Interviewer: The target is a response regulator receiver domain-containing protein from Pelagibacterium luteolum: MIRVLYVEDESLLAISVEEVMESEGYRVQLAHDGDEGLELASSFNPQIIVTDYMMPRLDGLSMVRKLREAGVTVPVIVTTAVPEESLSPELQEQYDIYLGKPFTDAEIIDALRRFNVTV

The starting binder is a nanobody, numbered sequentially along its chain: EVQLVESGGGLVQPGGSLRLSCAASGRTFSILTVGWFRQAPGQEREFVALIRWSSGRADYSDSAKGRFTISRDNAKNTVYLQMNSLKPEDTGVYFCAAISSGNLGEFYWGQGTQVTVSS

Modelled complex:
């Protein structure tokens, strides 16, 4: 199973999207904030990260930058209601796929499938 | 689209019980998850419990564990929240929320039902 770390602080959304990904055969680990995401990135060893952007204390793209600085190179999907054109070029360097909220189950699965990840 | 109507709120003494109902209508076949949130005056809306529409598996906030039970009757398109051992801090407006497979990141909300726990 491909391992996905999903970082999302809203419980209803987090559980719903986790279920969508698991139904398609992904192994999902939830993190409910950026600090938990940092911790779980090392212990879960994800092959893909899906993260919300706007979260309190440590936002999702700052979390990714810290992971990159620590040598983590896994592909990243950012999910956010913030328009992509509003993100600075520096922020846009932190993710590989932008997925605007709201999104469909098909859209998140299509985004995951775009990465050439081997089991 | 999905519409949600809450009922069952009221005034109850500490230690008492209430059962809230959330009746869903519209495109109910697309519902993934239904949850209960509550909001006390001057406070942010907080998660209480959720249930997965298809499996019936539930999750609870720390404050709800052991006292509240979420359940569903899919034949009636209705979710229940059984609240036992009620405390004054449980006072607030209780909202039902749903998320559908075609619109992840956007919630359908009910109008809310008032629960007041007071001696």

Where do they meet?

Designer: On the target's helical stretch from Ser11 to Val20, the preceding Glu10, and a second segment around Pro102 to Asp105. The nanobody uses all three CDR loops and its framework residues Phe37 and Phe47. Every structure and binding effect here is a computed guess, presumably reasonable but unmeasured.

Interviewer: Each design builds on the best so far, the incumbent. What does Ser54→Gly do in the binder's CDR2?

Designer: Predicted stability is essentially unchanged. Neither residue keeps a steady contact with the target, so there is apparently little to lose. The starting design remains the incumbent.

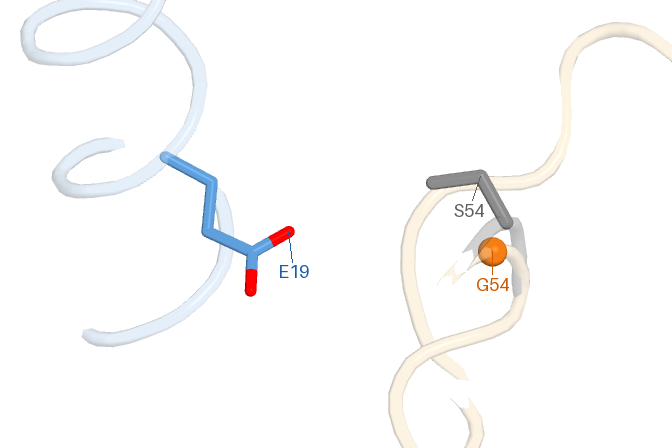
Ser54→Gly near target Glu19, with the old side chain gray, the new one orange and target residues blue. These views use one predicted model apiece and draw its polar contacts as dashes; the description keeps to bonds found in a majority of the models.

Interviewer: And Leu32→Tyr + Leu50→Ser?

Designer: The pair is predicted to destabilize the complex. In CDR1, Leu32 only grazes target Ser16 and Val20, while tyrosine rests against Val20. In CDR2, serine gives up most of Leu50's packing on target Leu12 and Ile15, though binder Asp59 now reaches Ile15. Lost hydrophobic contact is a plausible cause, but the mutations aren't separated.

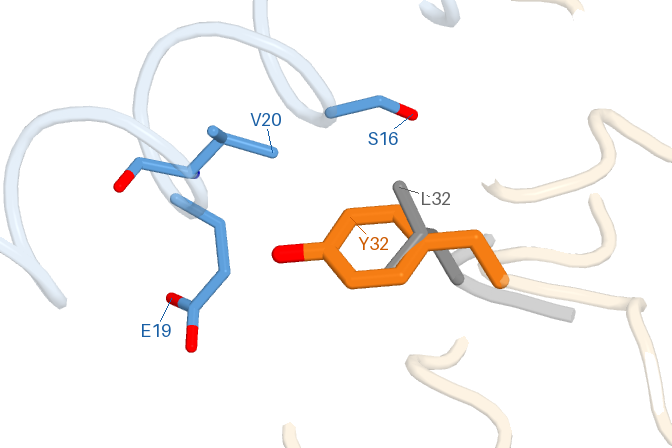
Leu32→Tyr with target Ser16, Glu19 and Val20.

Interviewer: What about Leu32→Ser alone?

Designer: That is also predicted to destabilize the complex. Serine brushes target Ser16 and no longer reaches Val20. Binder Arg52 gains a salt bridge to target Glu18, and binder Ser54 a hydrogen bond to Glu19, so the contacts don't readily explain the decline.

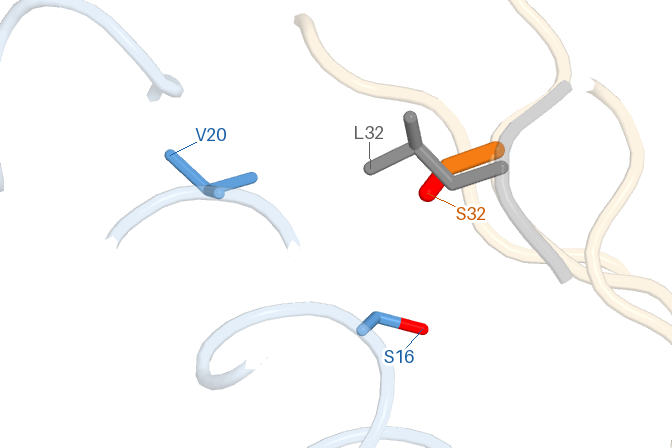
Leu32→Ser with target Ser16 and Val20.

Interviewer: Next door, Thr33→Arg?

Designer: It is predicted to destabilize the complex severely. Threonine lies against target Leu12 and hydrogen-bonds to Ser16, whereas the arginine design has no reliable docked arrangement. A long, charged side chain probably cannot fit so close to the helix.

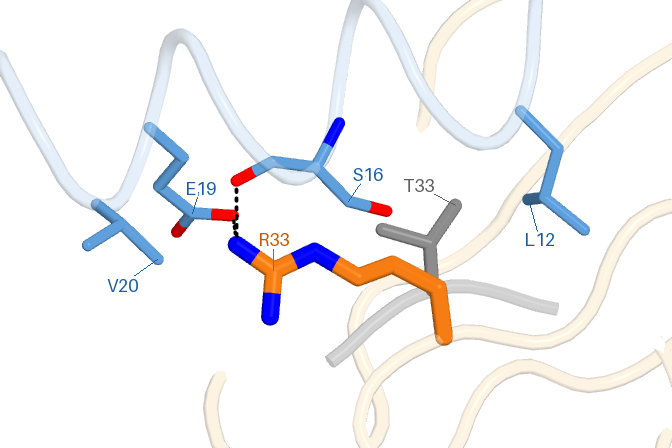
Thr33→Arg with target Leu12, Ser16, Glu19 and Val20.

Interviewer: In CDR3, how does Leu104→Asn fare?

Designer: The prediction is a large destabilization. Leu104 nestles against target Val17, Phe103 and Asp105, and its backbone hydrogen-bonds to that of Phe103. With asparagine, the binder's placement becomes uncertain. It is similar in size but polar, which suggests this spot needs a hydrophobic group.

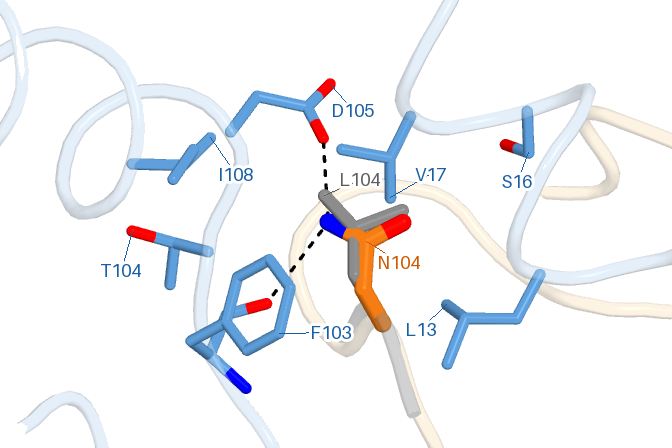
Leu104→Asn with target residues including Val17, Phe103 and Asp105.

Interviewer: Ala97→Arg, at the base of CDR3?

Designer: This one is predicted to destabilize the complex. Alanine hardly reaches target Leu12; arginine packs against it and forms a salt bridge with Glu10. Binder Leu104 also picks up target Leu13. However, binder Phe107 loses Leu12 and binder Asn103 loses target Pro102, so making room for arginine may cost more than the salt bridge returns.

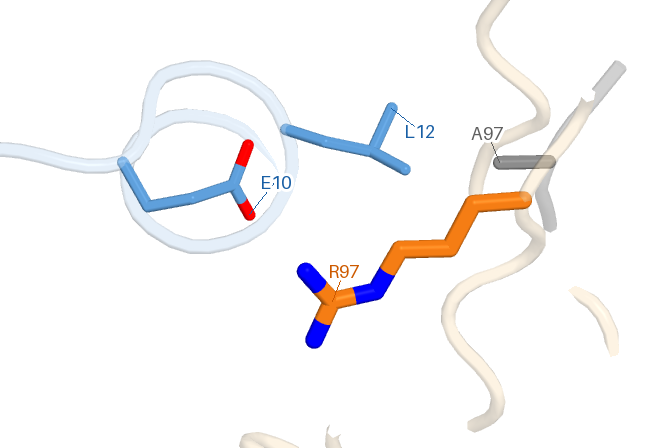
Ala97→Arg with target Glu10 and Leu12.

Interviewer: What comes of Gly35→Ser + Leu104→His?

Designer: Together they are predicted to destabilize the complex sharply, leaving no dependable pose. Gly35, in CDR1, sits just within reach of target Leu12, so serine could crowd it. Histidine puts a polar ring where leucine met target Val17 and Phe103. Either could be responsible.

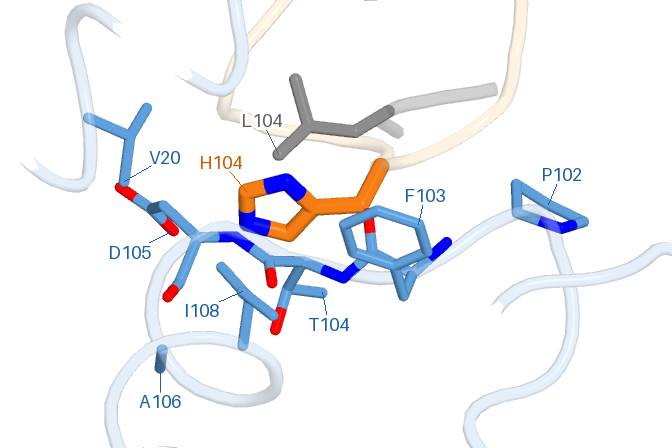
Leu104→His laid onto the earlier pose, with target residues including Val20, Phe103 and Asp105.

Interviewer: Suppose the side chain stays hydrophobic, with Leu104→Val?

Designer: A large destabilization is again predicted, and the binder cannot be placed with confidence. Valine is shorter and branches next to the backbone, so it may not reach where leucine does. Hydrophobicity alone seems insufficient.

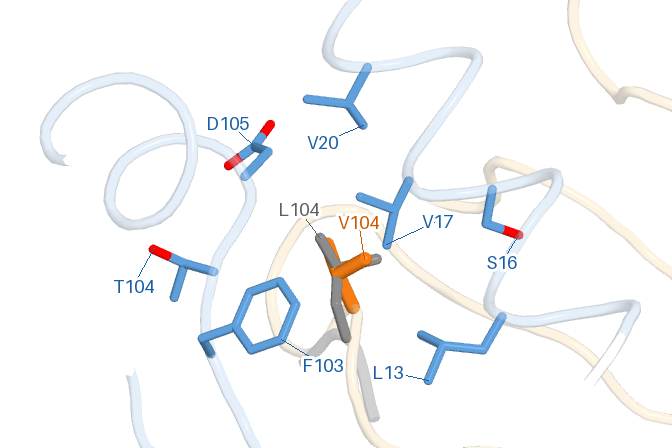
Leu104→Val with target residues including Val17, Phe103 and Asp105.

Interviewer: And Leu104→Ala?

Designer: Alanine is predicted to destabilize the complex greatly, with no trustworthy pose. It could in principle keep the backbone hydrogen bond, but a methyl group presumably leaves the space by target Val17 and Phe103 unfilled.

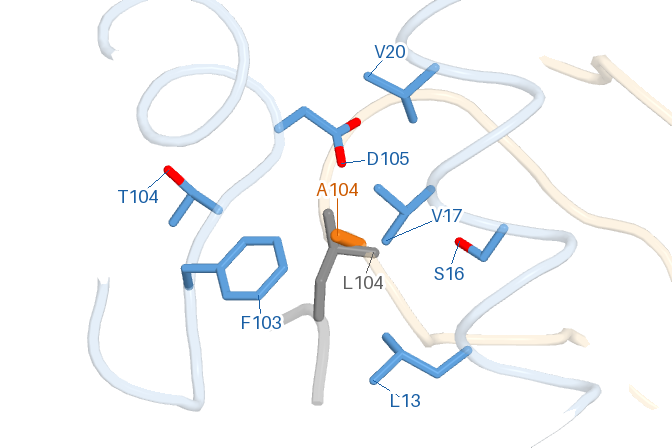
Leu104→Ala with target residues including Leu13, Val17 and Phe103.

Interviewer: Going larger, Leu104→Trp?

Designer: That too is predicted to destabilize the complex heavily, and the docking is again unresolved. The indole ring is probably too bulky. With polar, smaller and larger replacements all faring badly, the site appears to select for both leucine's shape and its hydrophobicity.

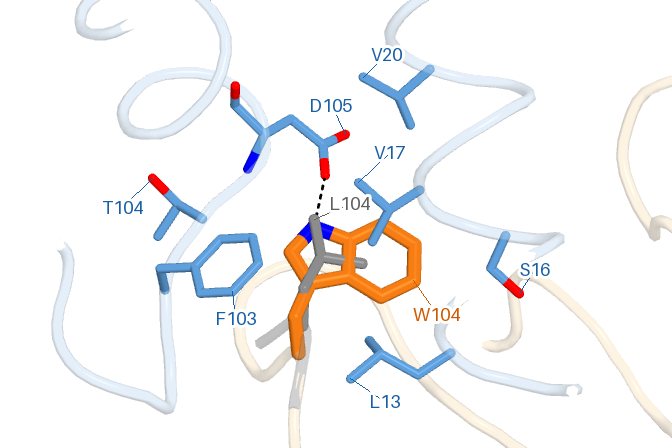
Leu104→Trp with target residues including Val17, Val20 and Phe103.

Interviewer: Elsewhere in CDR3, Ser101→Gly?

Designer: No real change in stability is predicted. The hydrogen bond to target Asp105 runs from backbone to backbone, so glycine keeps it. Binder Ser54 gains a hydrogen bond to target Glu19, but the starting design is still the incumbent.

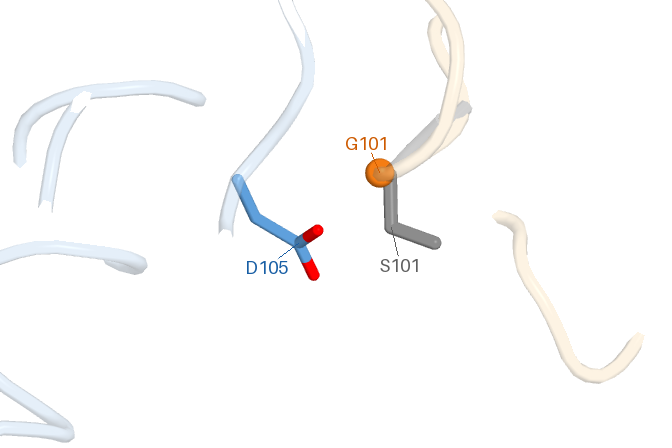
Ser101→Gly with target Asp105.

Interviewer: How about Gly35→Leu + Ala97→Pro?

Designer: The combination is predicted to destabilize the complex drastically, and no convincing pose emerges. Both original residues are tiny and just touch target Leu12. Leucine might take up the room Leu12 needs, and proline might distort the strand leading into CDR3, but their effects can't be told apart.

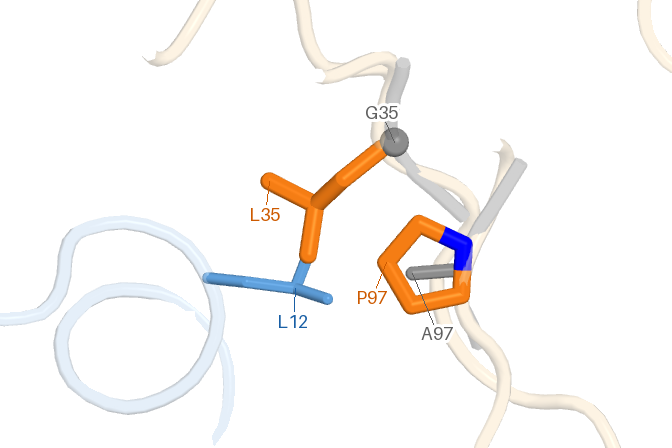
Gly35→Leu + Ala97→Pro laid onto the earlier pose, with target Leu12.

Interviewer: What does Phe107→Tyr do in CDR3?

Designer: It is predicted to stabilize the complex, and becomes the incumbent. Phenylalanine lies against target Glu10 and Leu12. Tyrosine keeps the Leu12 packing and adds hydrogen bonds to Glu10 and the backbone of Leu13. Its hydroxyl likely finds polar partners at the start of the helix without disturbing the ring's fit.

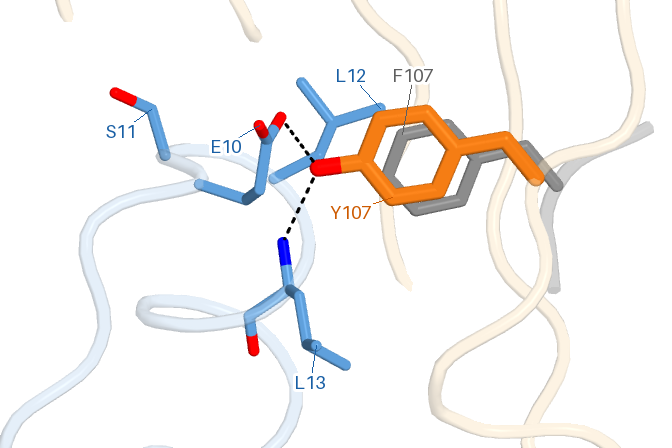
Phe107→Tyr with target Glu10, Ser11, Leu12 and Leu13.

Interviewer: From there, Glu106→Ala + Tyr107→Phe?

Designer: Predicted stability is about level, so the incumbent keeps Glu106 and Tyr107. Alanine contacts target Pro102 as glutamate did, while phenylalanine keeps its packing but loses tyrosine's hydrogen bonds. Alanine may offset that loss, though the contacts don't show how.

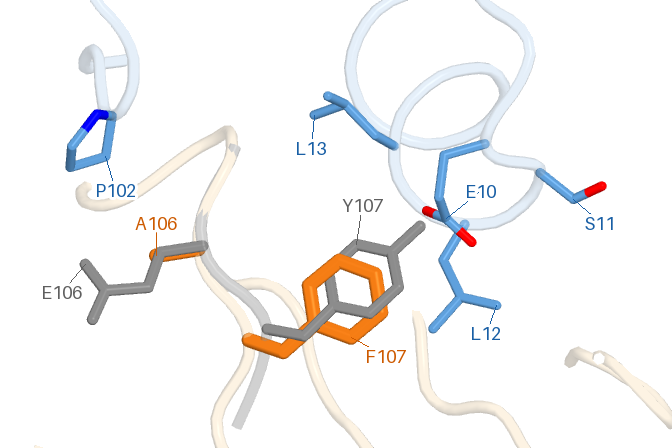
Glu106→Ala + Tyr107→Phe with target Glu10 through Leu13 and Pro102.

Interviewer: Back in CDR1, Thr33→Tyr?

Designer: A large destabilization of the complex is predicted. Tyrosine spreads over target Leu12, Ile15, Ser16 and Glu19, trading the Ser16 hydrogen bond for one to Glu19. Binder Tyr107 gains contacts too, but binder Leu50 loses target Ser11 and binder Arg52 loses Ile15. As with arginine, bulk here probably spoils the close fit.

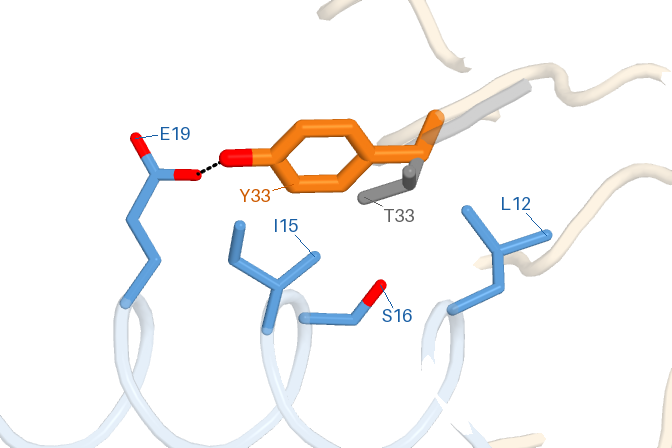
Thr33→Tyr with target Leu12, Ile15, Ser16 and Glu19.

Interviewer: And Leu50→Phe?

Designer: That is predicted to be roughly neutral, and the incumbent stands. Phenylalanine covers target Ser11, Leu12 and Ile15 just as leucine does, suggesting that either hydrophobe suits this patch. Binder Thr33 and Ser54 gain contacts with the helix, to no clear benefit.

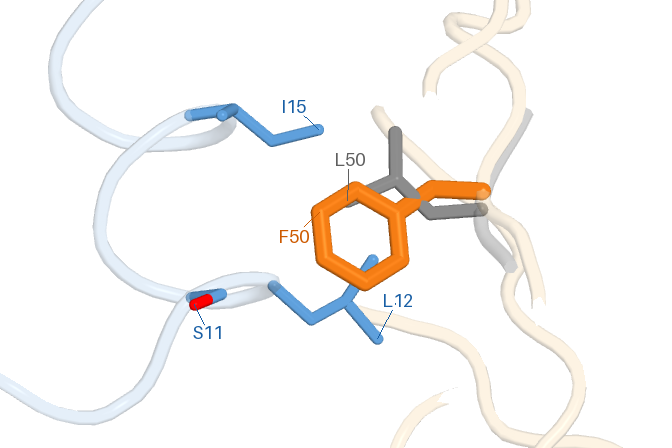
Leu50→Phe with target Ser11, Leu12 and Ile15.

Interviewer: What happens with Thr33→Pro + Glu106→Tyr?

Designer: They are predicted to destabilize the complex substantially. The binder shifts, and neither new residue holds a steady contact: position 33 loses target Leu12 and Ser16, and position 106 loses Pro102. Proline lacks threonine's hydroxyl and constrains the backbone, making it a suspect, though it isn't tested alone.

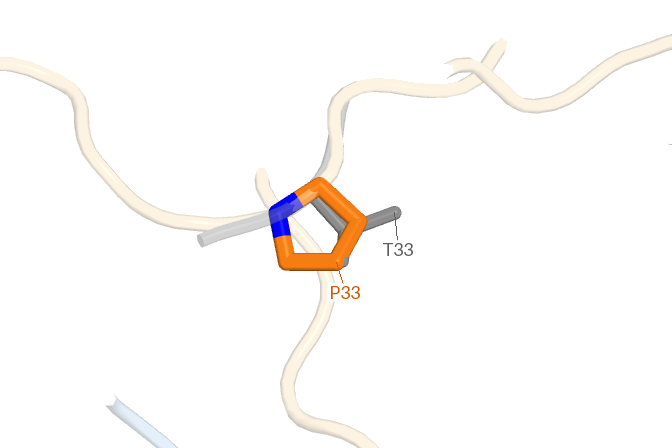
Thr33→Pro with the old binder laid onto the new pose and no target residue close enough to draw.

Interviewer: Ile99→Val, in CDR3?

Designer: This mutation is predicted to stabilize the complex and joins Tyr107 in the incumbent. Valine keeps isoleucine's packing on target Leu12 and Leu13 and adds Ser16. Binder Thr33 and Tyr107 both gain hydrogen bonds to the Leu12 backbone, and Thr33 packs against target Ile15. Removing a methyl group may let the helix settle closer.

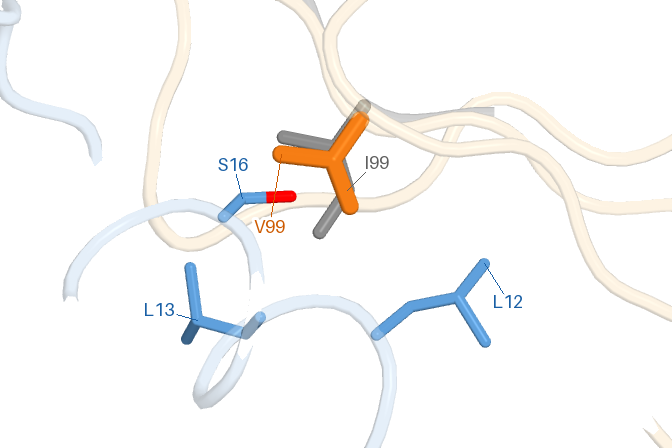
Ile99→Val with target Leu12, Leu13 and Ser16.

Interviewer: And Ser101→Arg + Glu106→Tyr?

Designer: The pair is predicted to stabilize the complex further and is carried forward. Arginine preserves the packing and backbone hydrogen bond with target Asp105 and adds a salt bridge to it. Tyr106 only skims target Pro102, and binder Tyr107 loses its hydrogen bond to Glu10. The salt bridge is a likely contributor, but removing glutamate's charge near an acidic target could also help; neither mutation is isolated.

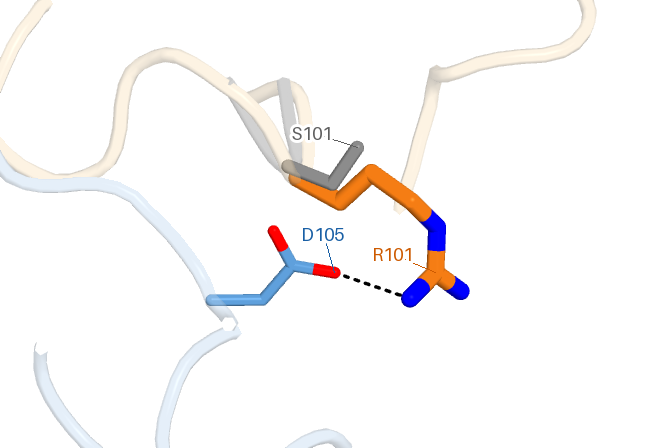
Ser101→Arg with target Asp105.

Interviewer: Which design is best overall?

Designer: The one carrying Ile99→Val + Ser101→Arg + Glu106→Tyr + Phe107→Tyr, all in CDR3. It is predicted to form a much more stable complex than the start, with a confidently modelled interface: EVQLVESGGGLVQPGGSLRLSCAASGRTFSILTVGWFRQAPGQEREFVALIRWSSGRADYSDSAKGRFTISRDNAKNTVYLQMNSLKPEDTGVYFCAAVSRGNLGYYYWGQGTQVTVSS

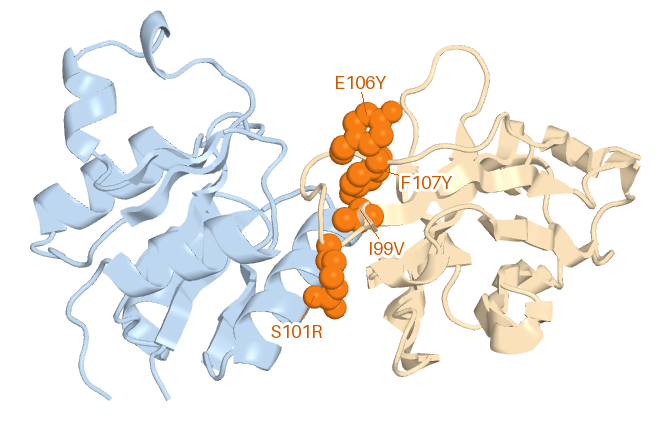
The final complex, with the target pale blue, the binder pale orange and side chains that differ from the start as orange spheres.

Interviewer: So what does this target want from a binder?

Designer: The predictions favor a close hydrophobic cradle for target Leu12, made from binder Phe37, Phe47, leucine or phenylalanine at 50, valine at 99 and tyrosine at 107, which also hydrogen-bonds to the helix backbone. They favor threonine at binder position 33, small enough to sit against the helix and bond to target Ser16, and leucine at 104 against target Val17 and Phe103. Binder position 101 supplies a backbone hydrogen bond to target Asp105, and arginine there, paired with Tyr106, adds a complementary charge.

They disfavor every tested replacement of binder Leu104, bulky residues at 33, serine at 32 and arginine at 97. Keeping 35 and 97 small looks prudent, although the evidence for 35 comes only from paired mutations. A new salt bridge or hydrogen bond seems worthwhile only when the surrounding packing survives.